# Fitting a minibinder to Cardinium thioredoxin

An isoleucine in a loop, a hydrophobic side chain among largely polar neighbours, marked this site on thioredoxin from Cardinium. The binder was a helical miniprotein of 92 residues. Nothing was measured at the bench: all structures and effects on binding were predictions.

Target sequence: MPFNLRLFELMDQNIIDITDAQFDKVISQHKLVLVDFWAPWCGPCLQLAPVIEQIATIYNGKALVVKLNISENSKTPSRYFISTIPTMLLFYEGQQVDRLVGNLPITQIQPSLDKYLP

Starting binder: QEFDPAEASSELFSKPTVSREELQRYVDIFRENGLISDLIVSFQLAIQSYKSRVVDAEDRGESPEKIESVKETAEEQIELDKEMIEEAKALQ

Computed backbone of the complex, before any changes:
């Protein structure tokens, strides 16, 4: 068999597209949440996407990785003063604990997450 | 009585397990109220919660028997939620 269904699942479904309406539930109901603020017209956001996919895979079950499209959702970006994209916010137990700005390599993202993991 | 999607979603995913029939009923109700995309996100979040239960049990140092039980339940619920997501997407 040329591929494993479990491998397909790992490649496919680690990042969730959320909306303004879902945001408060997400950060309150999950212990460690990385939120990627992006837009489809943002080239650097698209360049960051495979890095975010790697993060979601590495931290599967340990950190929830979500994306919020600022073209379709304006309330959360305004509330958290997102003035440039891509910007990632890190939430631990419902509180913002870090802000990571720009198209960053994985080595500049992982330490922020590892700080809040046992 | 007016349908409250936030309450319905909260009740559904507060349970340790949910049957296929119950999930299908929620798909039907959310569809009738034009909220299928909200339900899909709720299923996706539930899948992440099931994964976290396994990691948490491992981190707490639960017995191997308990960890395996948590894994089995999580895998079953994740597969069911994935099936319901695909069904719900087909209804959009």
């Amino acid at each position: 068999m040329p591929f494993n269904l479990r491998l397909f699942e790992l490649m496919d479904q680690n990042i969730i597209d959320i909306t303004d309406a879902q945001f408060d539930k997400v950060i309150s109901q999950h212990k460690l949440v990385l939120v990627d603020f992006w837009a489809p017209w943002c080239g650097p956001c698209l360049q960051l996407a495979p890095v975010i996919e790697q993060i979601a895979t590495i931290y599967n079950g340990k950190a929830l990785v979500v994306k919020l499209n600022i073209s379709e959702n304006s309330k959360t970006p305004s509330r958290y003063f997102i003035s440039t994209i891509p910007t990632m916010l890190l939430f631990y137990e419902g509180q913002q604990v870090d802000r990571l700005v720009g198209n960053l390599p994985i080595t500049q993202i992982q330490p922020s997450l590892d700080k809040y993991l046992p | 009585q007016e349908f409250d999607p936030a309450e319905a979603s909260s009740e559904l995913f507060s349970k340790p397990t949910v049957s296929r029939e119950e999930l299908q009923r929620y798909v039907d109700i959310f569809r009738e109220n034009g909220l299928i995309s909200d339900l899909i996100v709720s299923f996706q979040l539930a899948i992440q919660s099931y994964k976290s239960r396994v990691v948490d049990a491992e981190d707490r140092g639960e017995s191997p028997e308990k960890i395996e039980s948590v894994k089995e339940t999580a895998e079953e619920q994740i597969e069911l939620d994935k099936e319901m997501i695909e069904e719900a997407k087909a209804l959009q």

At the start, binder helix 3 supplied the interface. Its Gln44 and Leu45 lay against target Ile16, and Leu45 also reached target Val26. Binder Val41, Gln48 and Val55 rested on target Gln22, Leu64 and Gly61, respectively. Binder Lys51 hydrogen-bonded to target Asn14 and Asn60, and binder Ser52 to the backbone of Gly61. Each round altered the current lead, the best design so far, and was judged against it.

## The middle of helix 3 and the face of helix 1

In round 1, with L45V+E79A, predicted affinity climbed. The shorter binder Val45 met target Gln29, where leucine had met Ile16 and Val26. The binder shifted, and its Asp38 gained a hydrogen bond to target Gln22. Position 79, on helix 4, made no lasting contact in either form. Valine may have allowed better seating, though neither change was tested alone. Both were carried forward.

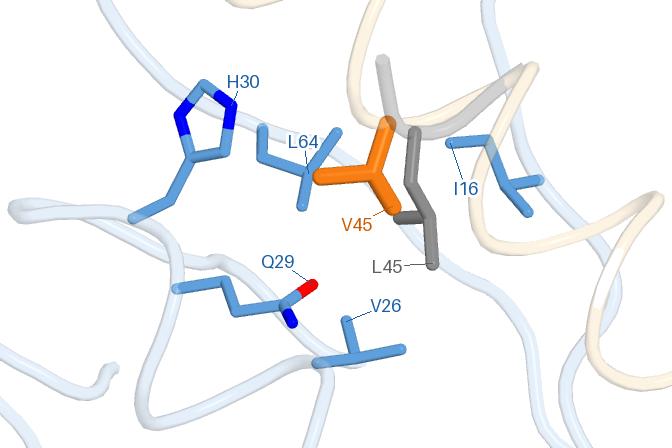
L45V beside target Ile16, Val26 and Gln29, with the old side chain gray, the new one orange and target residues blue. Only one of the repeated predictions is pictured each time, with dashes for its possible hydrogen bonds; the text counts only contacts that most of the models share.

In round 2, the A6L+L23R variant was predicted to bind more tightly than the current lead, and replaced it. On helix 1, binder Leu6 reached target Lys25, which alanine had not engaged. Lysine has a long hydrocarbon stem that can make a good partner for leucine. This was a plausible source of the gain, although position 23, on helix 2 and without a persistent contact, might have helped indirectly.

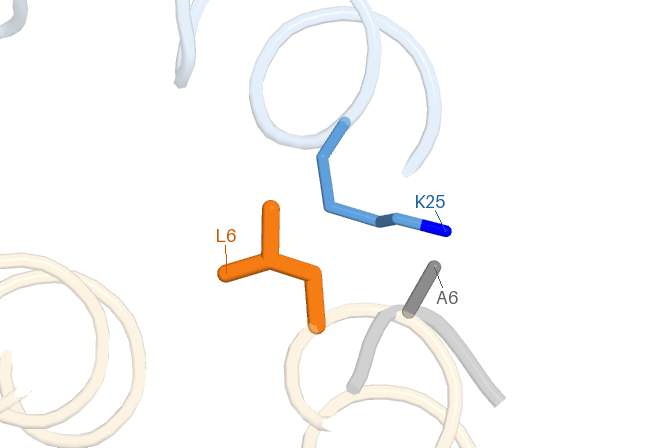
A6L with target Lys25.

The computed verdict on round 3, L6A+S52R, was reduced binding, so the lead stood. Binder Ala6 only grazed target Lys25. Binder Arg52 exchanged serine's hydrogen bond to the target Gly61 backbone for one to the Lys62 backbone, and brought its positive charge against target Lys31. Lost packing and charge repulsion could each have contributed.

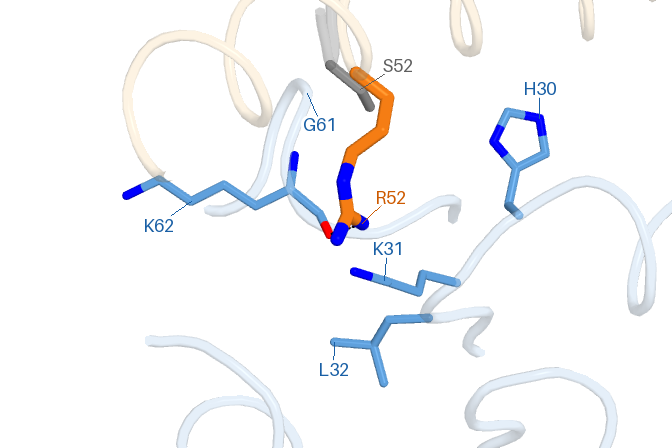
S52R among target His30, Lys31, Gly61 and Lys62.

## Around target Ile16 and Gln22

In round 4, the modelled hold of V41L+Q44I was far looser than the current lead's. Binder Val41 had rested on target Gln22, and binder Gln44 on target Ile16. The variant could not be placed reliably, leaving its contacts unknown. Adding hydrophobic carbon near an isoleucine was evidently no guarantee of a fit, and the pair was dropped.

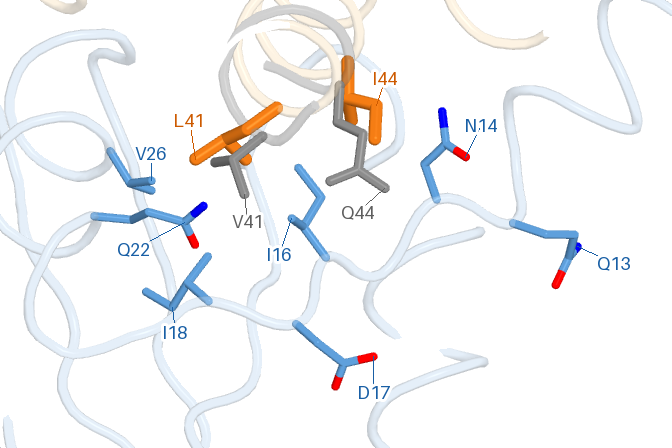
V41L+Q44I near target Ile16, Gln22 and Val26.

Round 5, L6F+Q44T, greatly weakened the predicted interaction and was discarded. Binder Phe6 spread from target Lys25 onto Ser28 and Gln29, while binder Thr44 kept the contact with target Ile16. The pose moved, and binder Ser37 gained a hydrogen bond to target Gln22. The added contacts did not explain the loss; the large ring or the short, branched threonine may have forced a poorer seating.

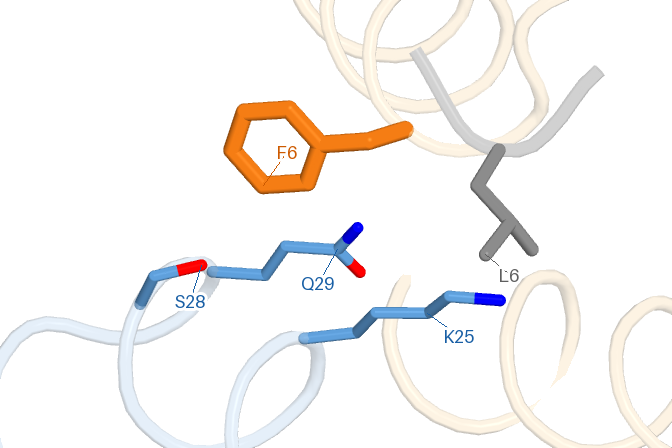
L6F with target Lys25, Ser28 and Gln29, the old binder laid onto the new pose.

Owing to S37Y+V41I in round 6, the modelled complex weakened sharply, and neither change was kept. Binder Ser37 had brushed target Gln22, whereas tyrosine leaned on target Thr19. Binder Ile41 met Gln22 as valine had, and binder Glu75 lost its contact with target Leu7. Both changes added bulk, suggesting limited room at this end of helix 3.

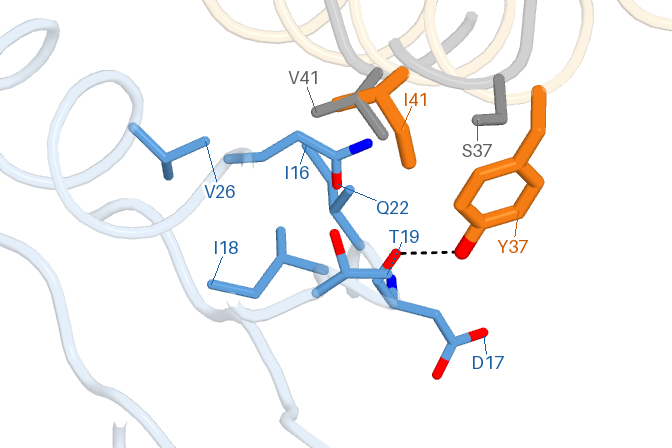
S37Y+V41I beside target Ile16, Thr19 and Gln22.

## Positions off the contact face

With S9G+I85V in round 7, predicted affinity rose, and the variant became the current lead. Neither position, on helices 1 and 4, held a steady contact before or after. Elsewhere, binder Leu6 gained packing against target Gln22, binder Ser37 hydrogen-bonded to that same residue, and binder Val41 reached target Ile16. Contacts with target Leu7 and Phe8 fell away. The smaller residues perhaps let the helices settle differently, an indirect effect that could not be assigned to either one.

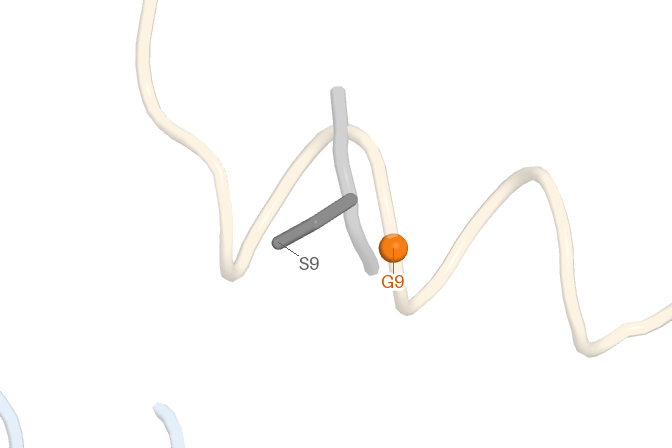
S9G, with no target residue near enough to be drawn.

In round 8, the S42A+D56E variant was expected to bind about as tightly as the current lead, which stayed in place. Both positions belonged to helix 3, yet neither engaged the target in its old or new form. Even the main binding helix seemed to tolerate mild substitutions away from its contacts.

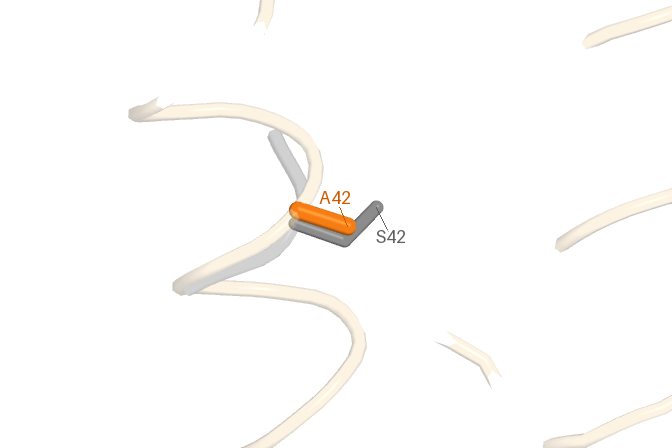
S42A, with no target residue within drawing distance.

## Along helix 3, from target Gln22 to Pro118

For round 9, D38S+Q48T, the predicted verdict was greatly reduced binding, and the pair was rejected. Binder Asp38 had hydrogen-bonded to target Gln22, and binder Gln48 had lain against Leu64 on a target strand. No trustworthy arrangement emerged for the variant. Both replacements were shorter and might have fallen short of those partners.

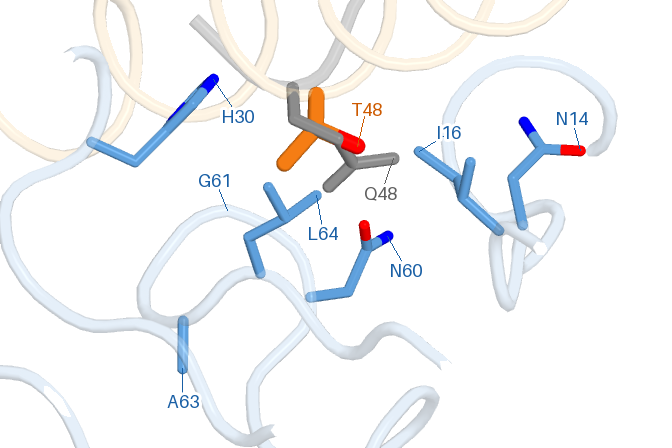
Q48T among target Asn14, Ile16 and Leu64.

Judged against the current lead, D59E+V85M in round 10 had a looser computed hold and was set aside. Binder Glu59 rested on the target's terminal Pro118, just as aspartate had. Binder Met85 came lightly against target Gln13, where valine had had no regular partner. These small differences left the decline unexplained.

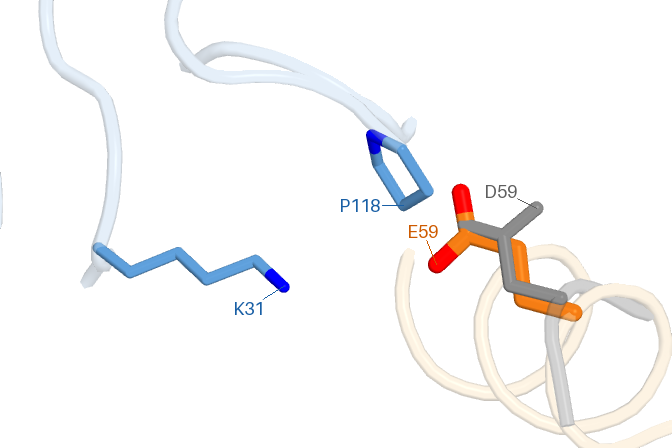
D59E with target Lys31 and Pro118.

Round 11, L6A+V45L, weakened the predicted interaction, so the lead kept Leu6 and Val45. Binder Ala6 merely skimmed target Ala21 and Lys25, giving up leucine's packing against Gln22 and Lys25. Binder Leu45 met target Ile16 and Val26, whereas valine by now lay against Val26 and Gln29. Binder Val41 lost Ile16, and binder Ser37 its hydrogen bond to Gln22. This double reversion supported the earlier substitutions jointly, without separating them.

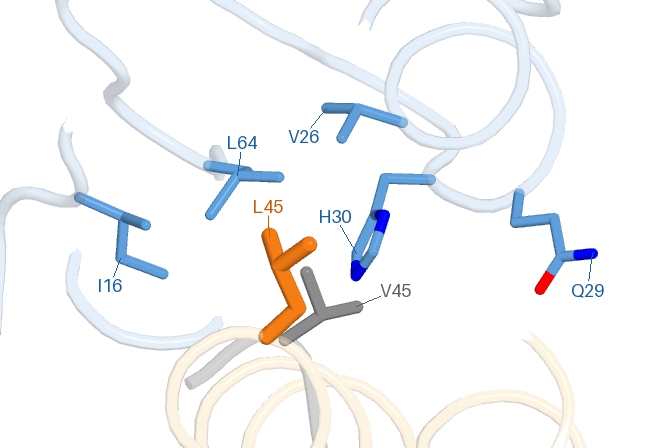
V45L beside target Ile16, Val26 and Gln29.

With V41H+K89R in round 12, the modelled complex became much weaker, and the lead was unchanged. Binder Val41 had fitted against target Ile16 and Gln22, while Lys89 on helix 4 had no stable target partner. The variant's placement was too uncertain to read. A larger, polar ring might have suited valine's niche poorly, consistent with the losses in the variants carrying leucine or isoleucine there, though each had a second change.

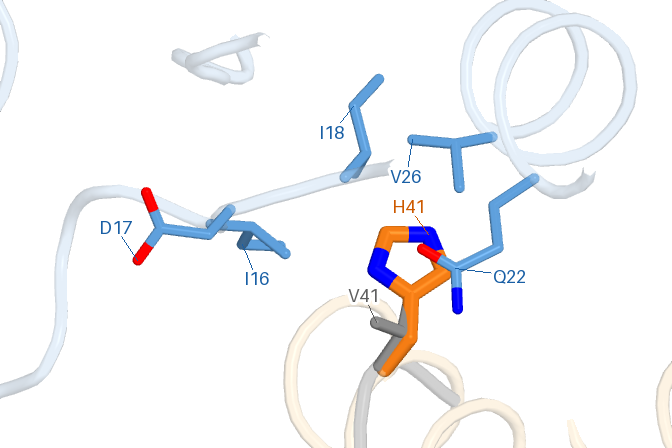
V41H with target Ile16, Gln22 and Val26, the variant laid onto the earlier design's pose.

When V45A+D59E was made in round 13, predicted affinity fell steeply, and the pair was dropped. Binder Ala45 gave up packing against target Val26 and Gln29, and its backbone hydrogen-bonded to target His30 in a shifted pose. Binder Glu59 stayed on target Pro118, but binder Ser37 and Val55 lost target Gln22 and Lys62, respectively. D59E had accompanied a smaller loss in round 10, hinting that alanine was too small at position 45, where leucine may have been too large.

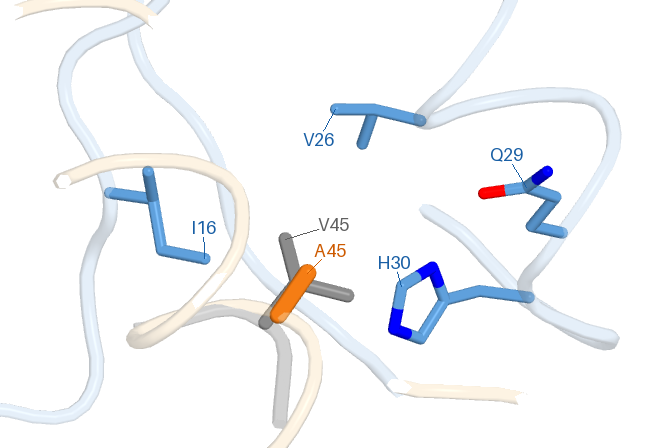
V45A near target Val26, Gln29 and His30.

## The target's Gly61 loop, Leu64 and Lys25

In round 14, the S52R+D59W variant was predicted to bind far less tightly and was not retained. Binder Ser52 in the current lead hydrogen-bonded to target His30 and the Gly61 backbone. Arginine again bonded to the target Lys62 backbone instead and pressed against positively charged Lys31. Binder Trp59 added target Lys62 and Leu117 to its Pro118 contact, while binder Val45 lost target Val26. The broader packing apparently could not offset these disruptions.

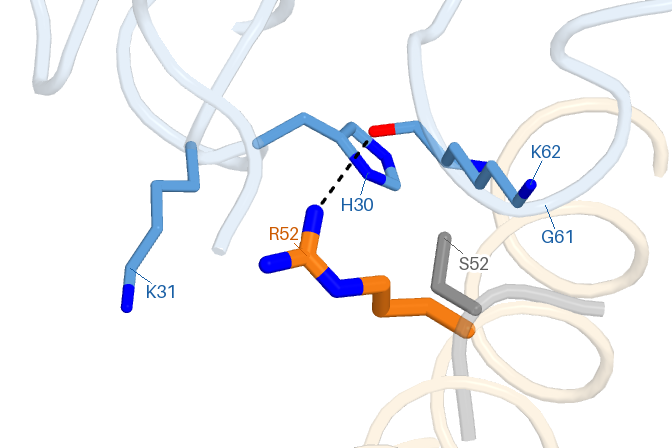
S52R with target His30, Lys31, Gly61 and Lys62.

The modelled verdict on round 15, D4S+S52A, was much poorer binding, leaving the lead in place. Asp4, in a binder loop, had formed a salt bridge with target Lys25, which neutral serine could not supply. Binder Ala52, lacking a hydroxyl, kept only faint contact with target His30 and Gly61. Binder Leu6 also lost target Gln22. Each change removed a specific polar interaction, so either could have been costly.

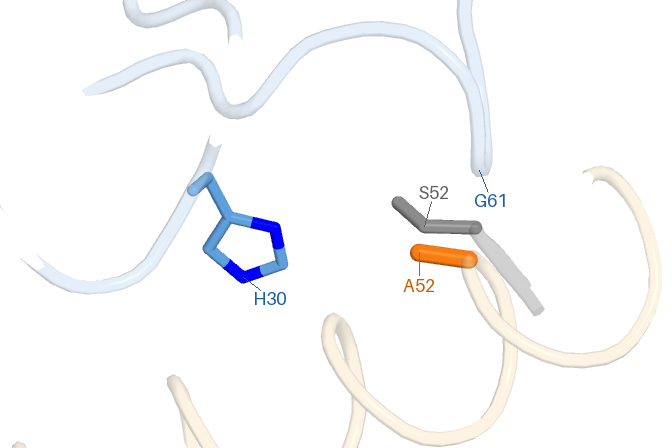
S52A beside target His30 and Gly61.

In round 16, the predicted grip of D4E+Q48N was far looser than the current lead's, and both changes were discarded. Binder Glu4 kept the negative charge yet lost the salt bridge to target Lys25. Binder Asn48 retained target Leu64 and added Asn14, while binder Val45 lost target Val26. Each change altered length by a single methylene, suggesting that geometry mattered as well as chemical class.

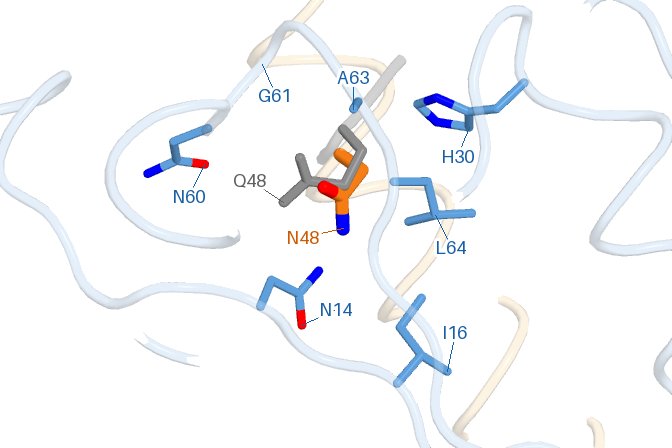
Q48N among target Asn14, Ile16 and Leu64.

Round 17, E7K+Q48Y, weakened the computed interaction and was not carried forward. On helix 1, binder Glu7 had formed a salt bridge with target Lys25; lysine reversed the charge and only brushed target Gln29. Binder Tyr48 extended from target Leu64 to Gly61 and Ala63, hydrogen-bonding to the backbones of Ala63 and Leu64. However, binder Val45 lost both target Val26 and Gln29. The missing salt bridge and central packing plausibly outweighed anything tyrosine added.

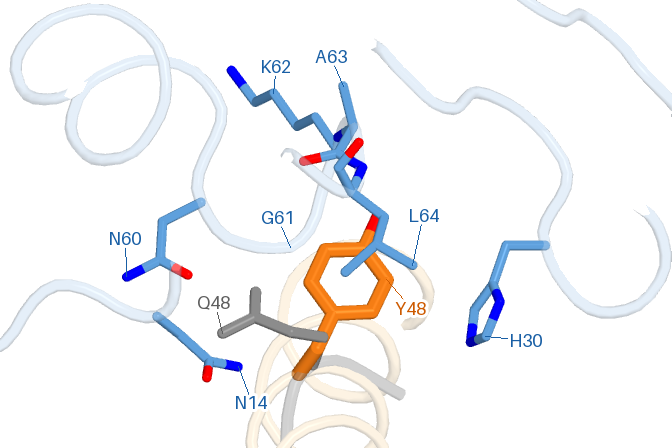
Q48Y with target Gly61, Ala63 and Leu64.

## The rim of the site and target Ile16

Owing to S14A+K82R in round 18, the complex was predicted to weaken greatly, and the lead stood. Binder position 14 formed no consistent contact either way. On helix 4, Arg82 made a salt bridge with target Asp12, which lysine had scarcely reached, while binder Val41 lost target Ile16. The contacts did not readily account for so large a decline.

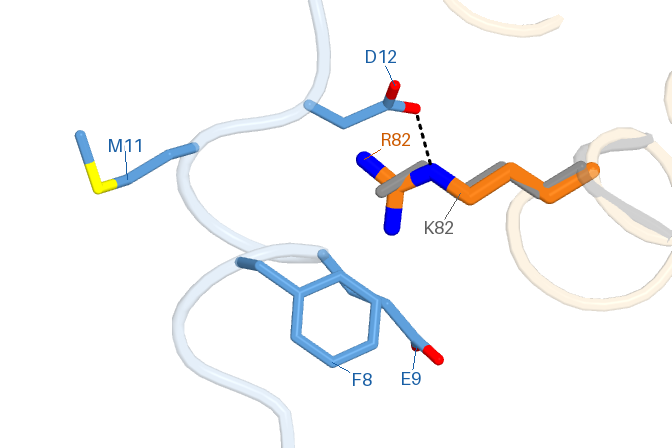
K82R near target Phe8, Glu9, Met11 and Asp12.

With S10W+Q44V in round 19, predicted affinity dropped sharply, and the pair was rejected. Binder Trp10 settled against target Gln29, which serine had only grazed, and binder Val45 lost that same partner. Binder Val44 still met target Ile16. Tryptophan may have displaced a useful contact, but valine was also suspect: like isoleucine and threonine, it branches beside the backbone, and all three accompanied large losses at position 44.

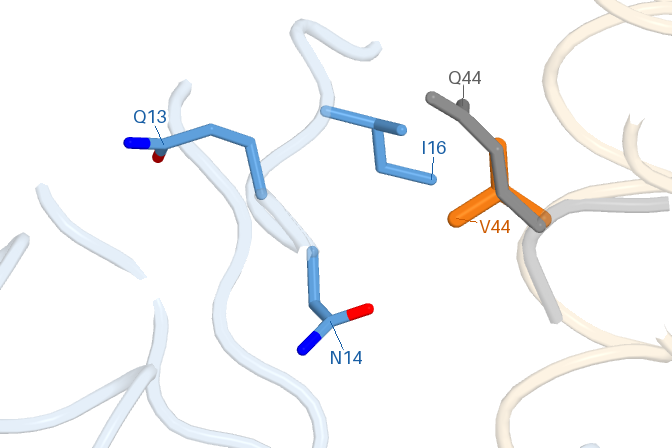
Q44V beside target Gln13, Asn14 and Ile16.

## The interface as a whole

The best design came from round 7 and carried A6L+S9G+L23R+L45V+E79A+I85V. It was predicted to bind far better than the starting binder, with a confidently modelled interface.

Final binder: QEFDPLEAGSELFSKPTVSREERQRYVDIFRENGLISDLIVSFQVAIQSYKSRVVDAEDRGESPEKIESVKETAEEQIALDKEMVEEAKALQ

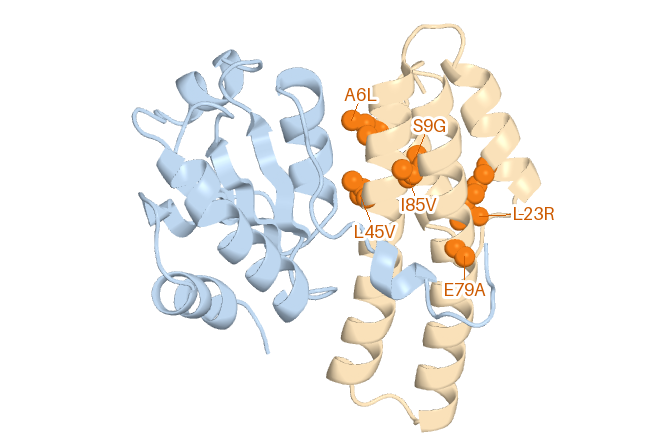
The whole final complex, with the target pale blue, the binder pale orange and side chains that differ from the start as orange spheres.

The predictions favored compact packing at the centre of binder helix 3: Val41 against target Ile16 and Gln22, and Val45 against target Val26 and Gln29. Long, flexible glutamines at binder positions 44 and 48 suited target Ile16 and Leu64. Polar partners flanked this centre, with binder Ser37 and Asp38 bonding to target Gln22, binder Lys51 to target Asn14 and Asn60, and the small hydroxyl of binder Ser52 to target His30 and Gly61. Binder Val55 covered target Gly61 and Lys62, and binder Asp59 met target Pro118. Around target Lys25, the favored arrangement was binder Leu6 for packing, with Asp4 and Glu7 answering the charge.

The predictions disfavored variants with extra bulk at binder position 41, branching beside the backbone at 44, a larger or smaller residue at 6, 45 or 48, arginine or alanine at 52, or a broken salt bridge to target Lys25. Because changes came in pairs, these preferences remained inferences. Overall, they favored preserving the central fit and its polar partners over reaching for new contacts at the rim.